# Mutating a minibinder against an ABM domain-containing protein

The target is an ABM domain-containing protein from the Bacteroidota/Chlorobiota group.

Target sequence: MSIEYIRFKIGEEHQFNFVQAIREACKIIAAYPECLNYEIIQCEEDTTLFVWRIAWTSTDAHLNGFRKDKIFEPFYQLMQPFISFIQEMNHYNKIV

Starting minibinder: EDELLVILKLEKSDSEEIKKVASIANDLFFLVAGNPKNSKRWLYYKSEYKKYYKILIELAKAQ

Predicted complex (target, then binder):
Amino acid sequence: MSIEYIRFKIGEEHQFNFVQAIREACKIIAAYPECLNYEIIQCEEDTTLFVWRIAWTSTDAHLNGFRKDKIFEPFYQLMQPFISFIQEMNHYNKIV
Amino acid sequence: EDELLVILKLEKSDSEEIKKVASIANDLFFLVAGNPKNSKRWLYYKSEYKKYYKILIELAKAQ
């Protein structure tokens, strides 16, 4: 199991559109068999900070499965306006 | 046209060479996106991305 963490910094003027795009993008990844679960959370101390946590069956299933599947294109189109706000995007192994 | 959408289309090419270069460009696109702009890693991956994207487009034009 691989945990993807995408950290965004989204200015308040972009947050409504960001949340709308995320809602639609989550429907797409939720339909993908190798996506185990997801959540998007907002920082209480700084409301411009968001983390999208996506659990994949493996990093390979994400990078060579989902990202290469035709279902990825509409997902990318939804998220494209917000890619420049990404602060971190990595895969993590659960240690504990 | 958005460069990643071009890359995604070319990953479906009948040409094995185009598919391989498109896959490399795809990986580099997200390595760029995942690093702070103008960081050392961002600058390196951006340079590599531009190189492979150019190669990819030249290969596609040759078909």

All structures and binding effects described here come from computation, and none was measured.

## Trial 1: L5R

L5, in the binder's first helix, lay against target E73 and Y76. With L5R, the modelled interface deteriorated sharply, and the starting design remained the incumbent. The variant could not be placed reliably on the target. Arginine might have paired with E73, but it probably made a poor substitute for leucine's compact nonpolar surface.

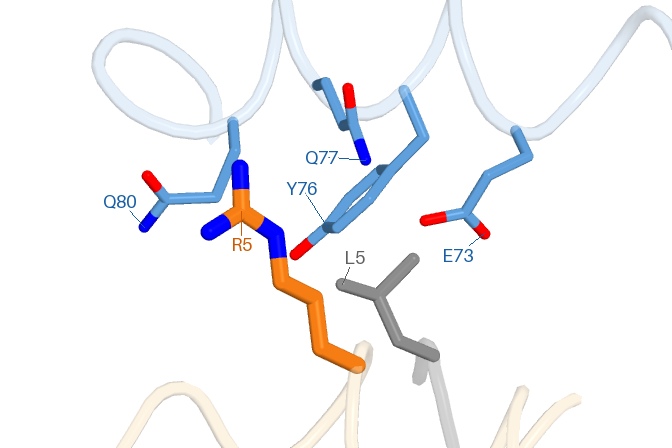
Binder mutation L5R near target E73, Y76, Q77 and Q80, with the old side chain in gray, the new one in orange and target residues in blue. The close-ups each come from a single predicted structure, whose polar contacts are dashed; the discussion ignores those that don't recur across predictions.

## Trial 2: L5M/F30L

L5M altered the same contact with target E73 and Y76, while F30L replaced a ring in the binder's second helix that touched target R67, F72 and M89. The pair came out far behind in the prediction and was dropped. No dependable binding geometry emerged. Both residues stayed hydrophobic, suggesting that shape or size mattered, but neither mutation could be blamed individually.

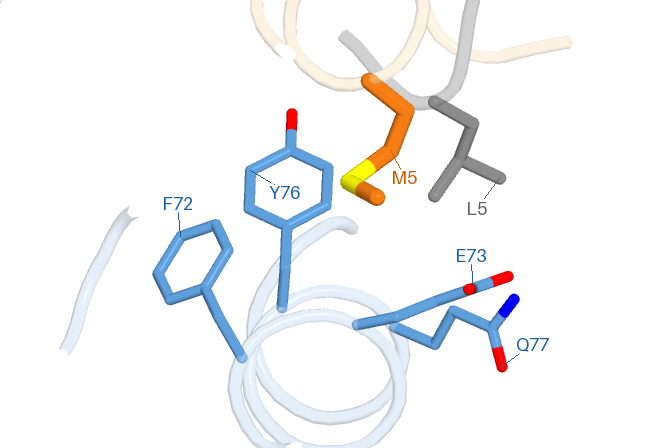
Binder mutation L5M beside target F72, E73, Y76 and Q77.

## Trial 3: A33S

A33, in the binder's second helix, only grazed target I83, I86 and M89. Predicted affinity fell steeply with A33S, which was discarded. The model gave no trustworthy complex. A hydroxyl may have been costly among three nonpolar side chains, or serine may have weakened the helix.

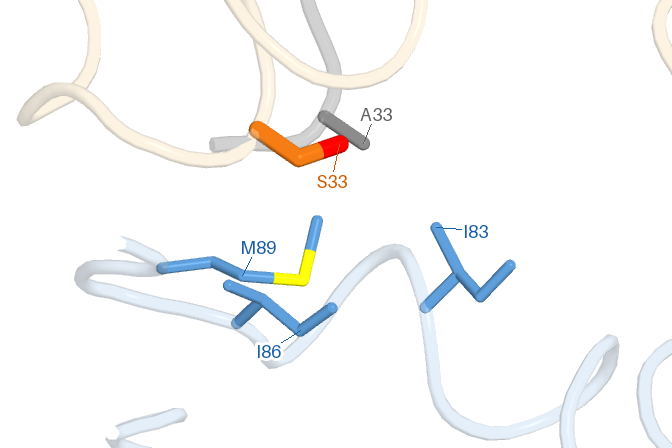
Binder mutation A33S facing target I83, I86 and M89.

## Trial 4: L5G

L5G removed the binder side chain that met target E73 and Y76. The variant scored far below the incumbent, still the starting design. Its position on the target was again uncertain. Together with L5R, this suggested that leucine supplied a nonpolar fit that neither a long charged chain nor an empty space could replace.

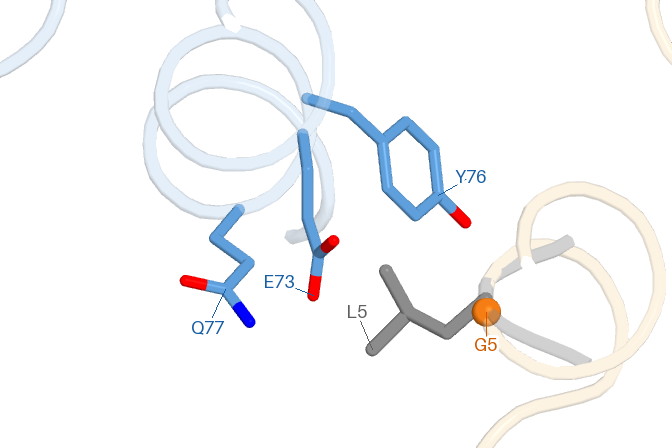
Binder mutation L5G laid onto the earlier design's pose, with target E73, Y76 and Q77.

## Trial 5: E11L

E11, in the binder's first helix, made only glancing contact with target K68. The modelled interface improved with E11L, and this variant became the incumbent. L11 rested against K68, which also gained a contact with binder N26 and a salt bridge with binder D27. Lysine has a hydrocarbon stem beneath its charged tip, so leucine probably covered the stem while D27 met the charge.

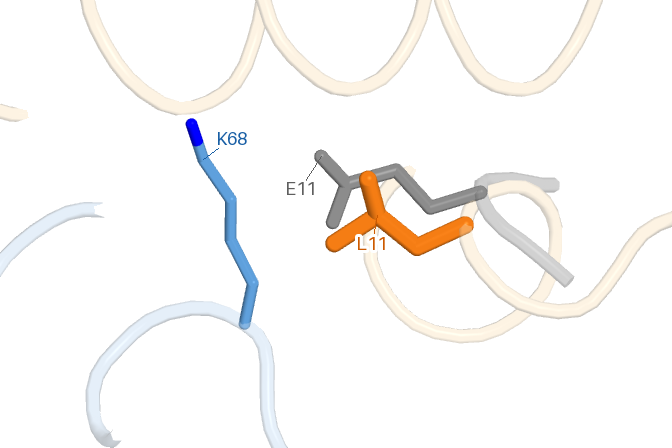
Binder mutation E11L beside target K68.

## Trial 6: K12H

The neighboring binder residue, K12, brushed target K68, D69 and K70. K12H came out ahead in the prediction and was carried forward. H12 formed a hydrogen bond to the backbone of K68 and leaned against K70. These closer contacts may have helped, as may the removal of a positive charge near two target lysines.

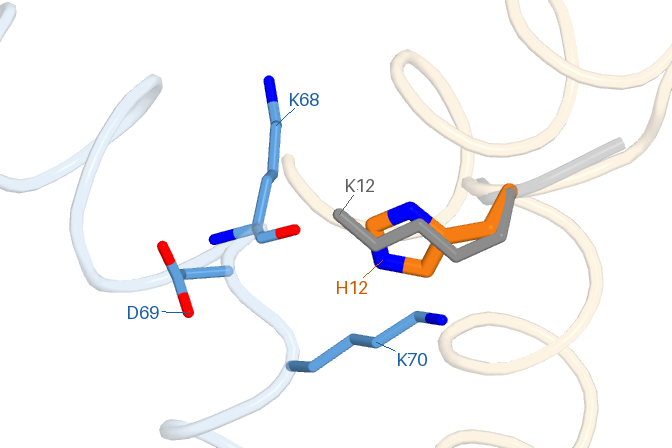
Binder mutation K12H near target K68, D69 and K70.

## Trial 7: L8I

L8, in the binder's first helix, contacted target F72 and E73. L8I scored below the incumbent and was set aside. I8 kept both contacts and reached Y76, and binder N26 met target R67, but binder F29 lost its contact with Y76. Isoleucine branches closer to the backbone than leucine, and the resulting rearrangement may have cost more than it gained.

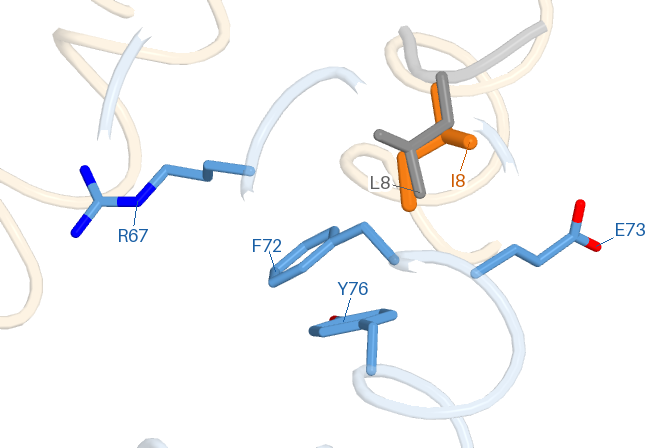
Binder mutation L8I with target R67, F72, E73 and Y76.

## Trial 8: L4G

L4, near the beginning of the binder's first helix, lay against target Y76. Predicted affinity rose with L4G, making it the new incumbent. G4 hardly reached Y76, and binder L5 and L8 lost contact with Y76 and E73, respectively. In exchange, binder F30 met Y76 and binder K9 formed a salt bridge with E73. Removing the side chain apparently let the helices settle differently against the target.

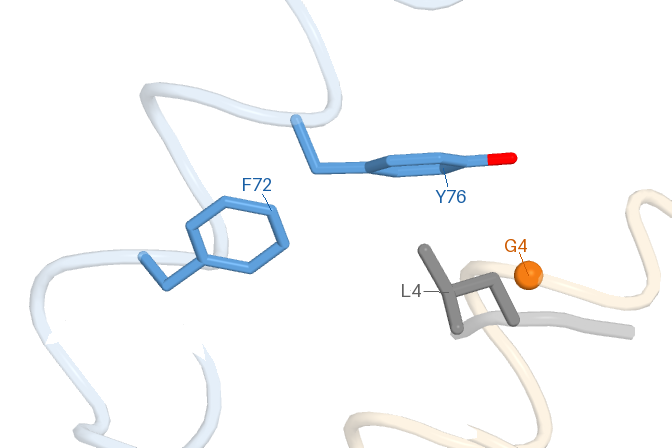
Binder mutation L4G near target F72 and Y76.

## Trial 9: F30Y

Binder F30 now touched target R67, F72, Y76 and M89. F30Y, which added a hydroxyl to the ring, was expected to reduce affinity and was not kept. Y30 touched the same four residues, so the contacts did not explain the decline. One possibility is that the hydroxyl lacked a partner in this largely nonpolar site.

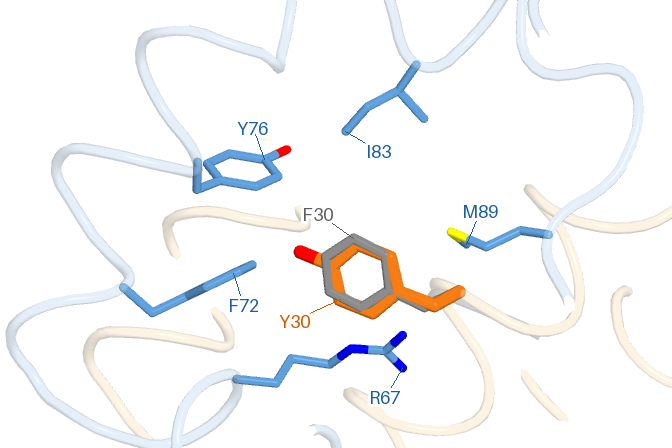
Binder mutation F30Y among target R67, F72, Y76, I83 and M89.

## Trial 10: L8I/N26Q

In the incumbent, binder L8 contacted target F72 and Y76, and N26, in the second helix, rested against target K68. With L8I/N26Q the modelled interface improved, and both mutations were carried forward.

I8 added a contact with E73. Q26 lay along R67 and K68 and formed hydrogen bonds to the R67 backbone and to K68, while binder S23 lost its bond to K68. Glutamine's extra reach offered a plausible explanation, since L8I alone had come out behind in trial 7. That trial preceded L4G, however, so the gain could be assigned only to the pair.

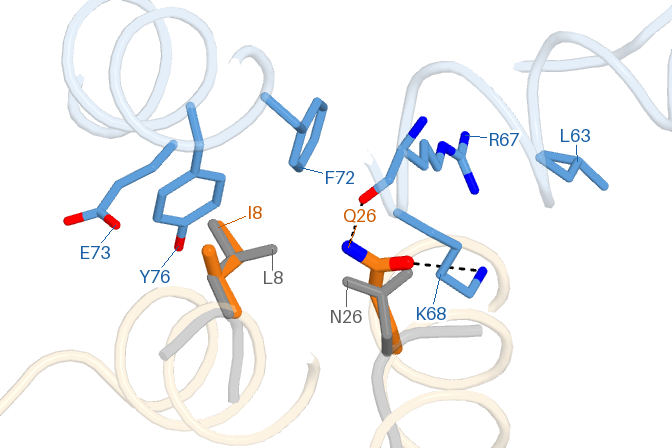
Binder mutations L8I/N26Q with target L63, R67, K68, F72, E73 and Y76.

## Trial 11: G34W

G34, in the binder's second helix, made a backbone-to-backbone hydrogen bond with M89 on a target strand. Predicted affinity dropped sharply with G34W, and the incumbent stood. W34 touched M89, but the backbone bond was gone. Binder D2 also lost its hold on target Q80, and binder Q26 its hydrogen bond to K68. The bulky ring probably kept the backbones apart, and a few new contacts, including a restored bond from binder S23 to K68, did not compensate.

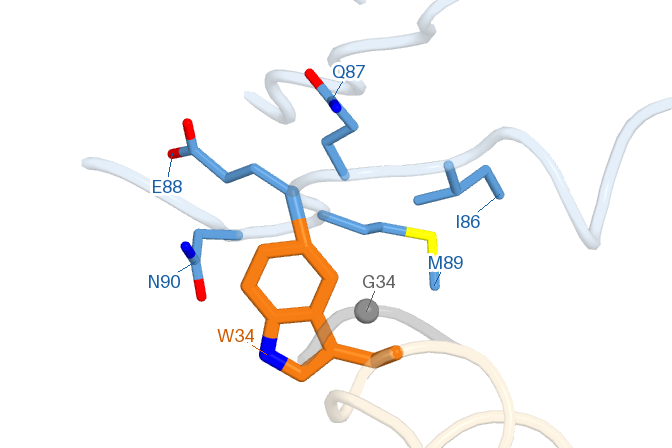
Binder mutation G34W beside target I86, Q87, E88, M89 and N90.

## Trial 12: R41V

R41, in the binder's third helix, had only a marginal contact with target N90. R41V scored about level with the incumbent and was not adopted. V41 had no persistent partner on the target, suggesting that the arginine had contributed little.

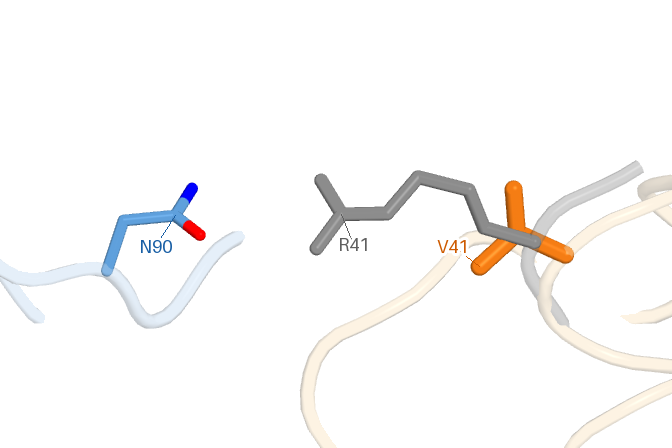
Binder mutation R41V near target N90.

## Trial 13: Q26L

Binder Q26 lay along target R67 and K68 and hydrogen-bonded to both. Q26L left predicted affinity essentially unchanged, so glutamine stayed. L26 kept the side-chain contacts without the hydrogen bonds, while binder S23 bonded to K68 again and binder K9 touched E73. Covering the stems of R67 and K68 may have been much of this position's role, with S23 making up for a lost bond.

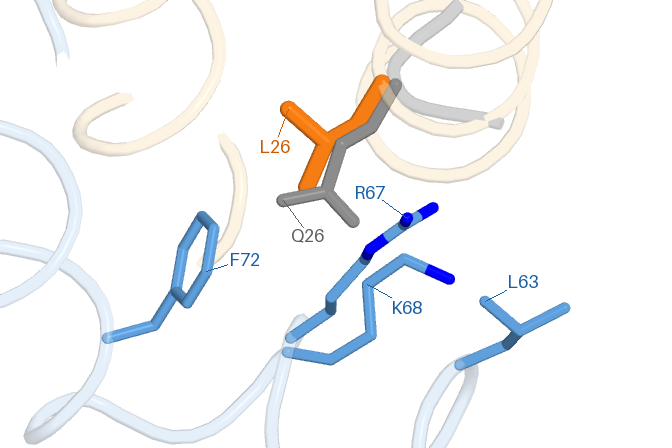
Binder mutation Q26L with target L63, R67, K68 and F72.

## Trial 14: F30K

F30K put a flexible, charged chain in place of the binder ring that met target R67, F72, Y76 and M89. The modelled interface deteriorated badly, and F30 was retained. K30 formed a salt bridge with target E4 and touched L63, R67 and M89, while binder F29 reached I83. However, K30 lost both aromatic partners and brought its positive charge close to R67. Those costs likely outweighed the salt bridge.

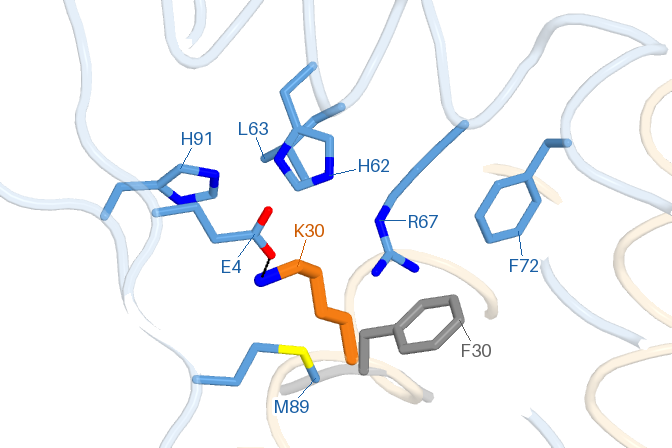
Binder mutation F30K among target E4, H62, L63, R67, F72, M89 and H91.

## Trial 15: R41Y

R41Y placed an aromatic ring at the binder position that skimmed target N90. The prediction put it roughly even with the incumbent, which was kept. Like valine, tyrosine found no lasting target contact, so position 41 appeared to lie outside the working interface.

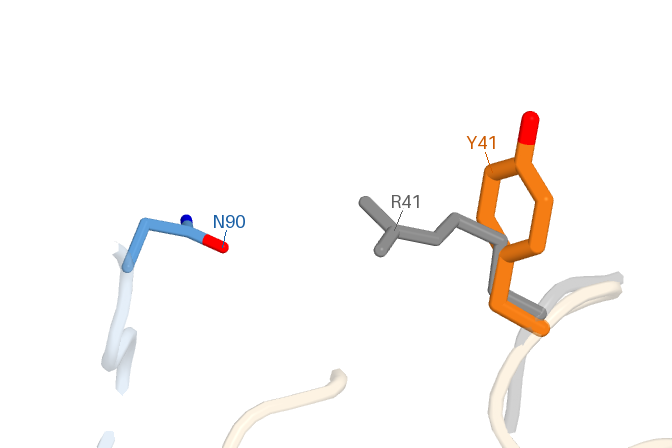
Binder mutation R41Y near target N90.

## Trial 16: I8R

Binder I8 sat against target F72, E73 and Y76. I8R came out far behind in the prediction and was rejected. R8 still touched F72 and E73 and hydrogen-bonded to the R67 backbone, but it lost Y76. Binder L5 shifted from E73 and Q77 to Y76, and binder D2 lost its bond to Q80, although S23 regained its bond to K68. A long charged chain probably suited this aromatic patch poorly and unsettled the first helix.

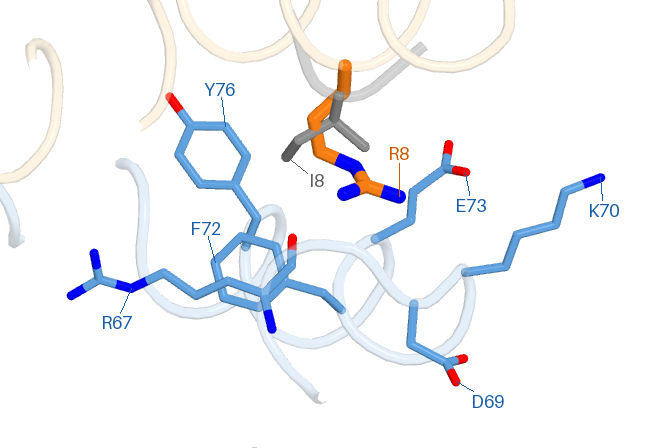
Binder mutation I8R with target R67, D69, K70, F72, E73 and Y76.

## Trial 17: H12R/Q26D

By this stage binder H12 simply rested against target K70, while binder Q26 contacted and hydrogen-bonded to R67 and K68. H12R/Q26D was expected to reduce affinity, and neither mutation was kept. R12 bonded to the K68 backbone but left K70. D26 formed salt bridges with R67 and K68 but lost glutamine's hydrogen bonds and its packing against R67. Reduced packing or added positive charge near the target lysines could have been responsible, but the two mutations were not tested separately.

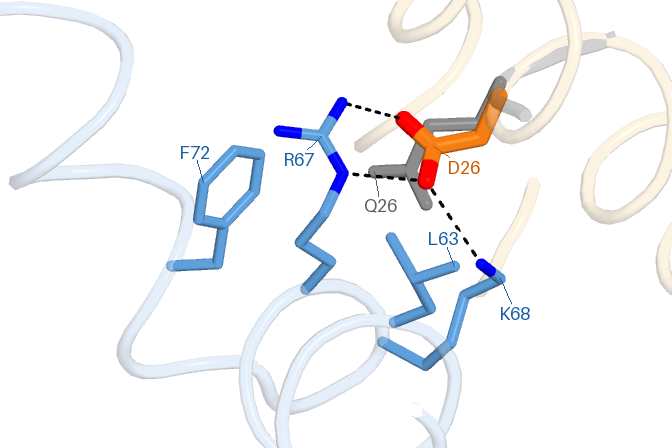
Binder mutation Q26D with target L63, R67, K68 and F72.

## Trial 18: G34F

G34F added a ring where the binder's backbone hydrogen-bonded to that of target M89. The variant scored below the incumbent and was discarded. F34 touched I86 and M89, but the backbone bond disappeared, as did binder F30's contact with M89. The hydrogen bonds from binder D2 to Q80 and Q26 to K68 were also lost, while S23 regained its bond to K68. As with tryptophan, bulk seemed to prevent the close approach that glycine allowed.

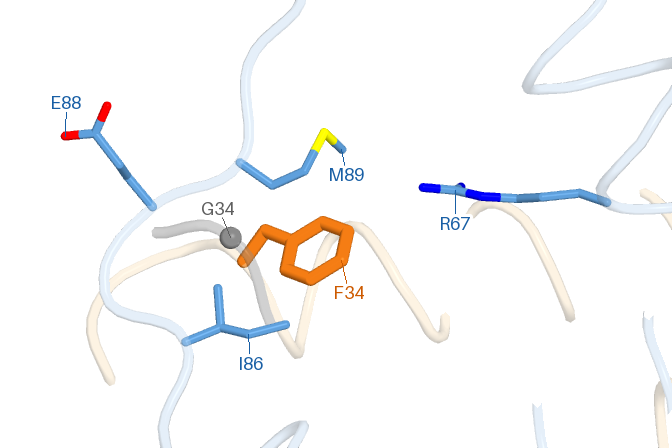
Binder mutation G34F with target R67, I86, E88 and M89.

## The resulting design

The best design was the incumbent from trial 10, carrying L4G/L8I/E11L/K12H/N26Q. It came out far ahead of the starting design in the prediction, and its interface was modelled with confidence.

Final sequence: EDEGLVIIKLLHSDSEEIKKVASIAQDLFFLVAGNPKNSKRWLYYKSEYKKYYKILIELAKAQ

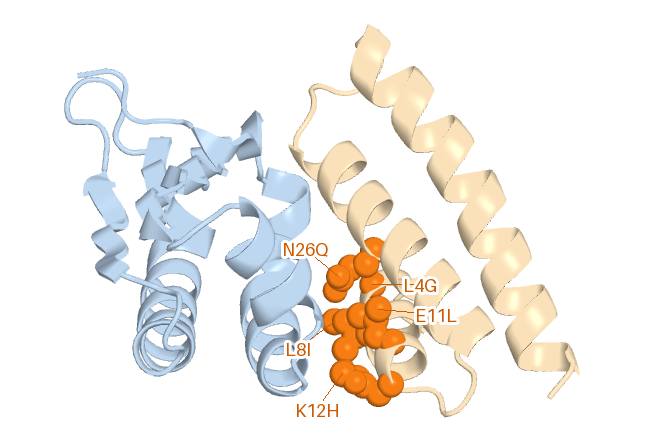
The final complex, with the target in pale blue, the binder in pale orange and side chains that differ from the start as orange spheres.

## What this target wants from a binder

The predictions favored nonpolar side chains over the target helix bearing F72, E73 and Y76. Binder L5, I8, F29 and F30 covered this face, with F30 also reaching R67 and M89, and D2 hydrogen-bonded to Y76 and Q80 at its edge. Positive charges at binder positions 5, 8 and 30 were strongly disfavored, even when they made new polar contacts. Leucine did best at 5 and phenylalanine at 30, while the choice between leucine and isoleucine at 8 depended on the accompanying mutations.

Around target R67, K68 and K70, the predictions favored covering the side-chain stems: leucine at binder position 11, histidine at 12, and glutamine or leucine at 26, with D27 meeting the charge of K68. Additional salt bridges did not guarantee a gain.

Elsewhere, the predictions favored small residues. Glycine outscored leucine at binder position 4, alanine outscored serine at 33, and glycine at 34 preserved the backbone bond to target M89 that large rings removed. Position 41 tolerated both substitutions tried, with no predicted benefit.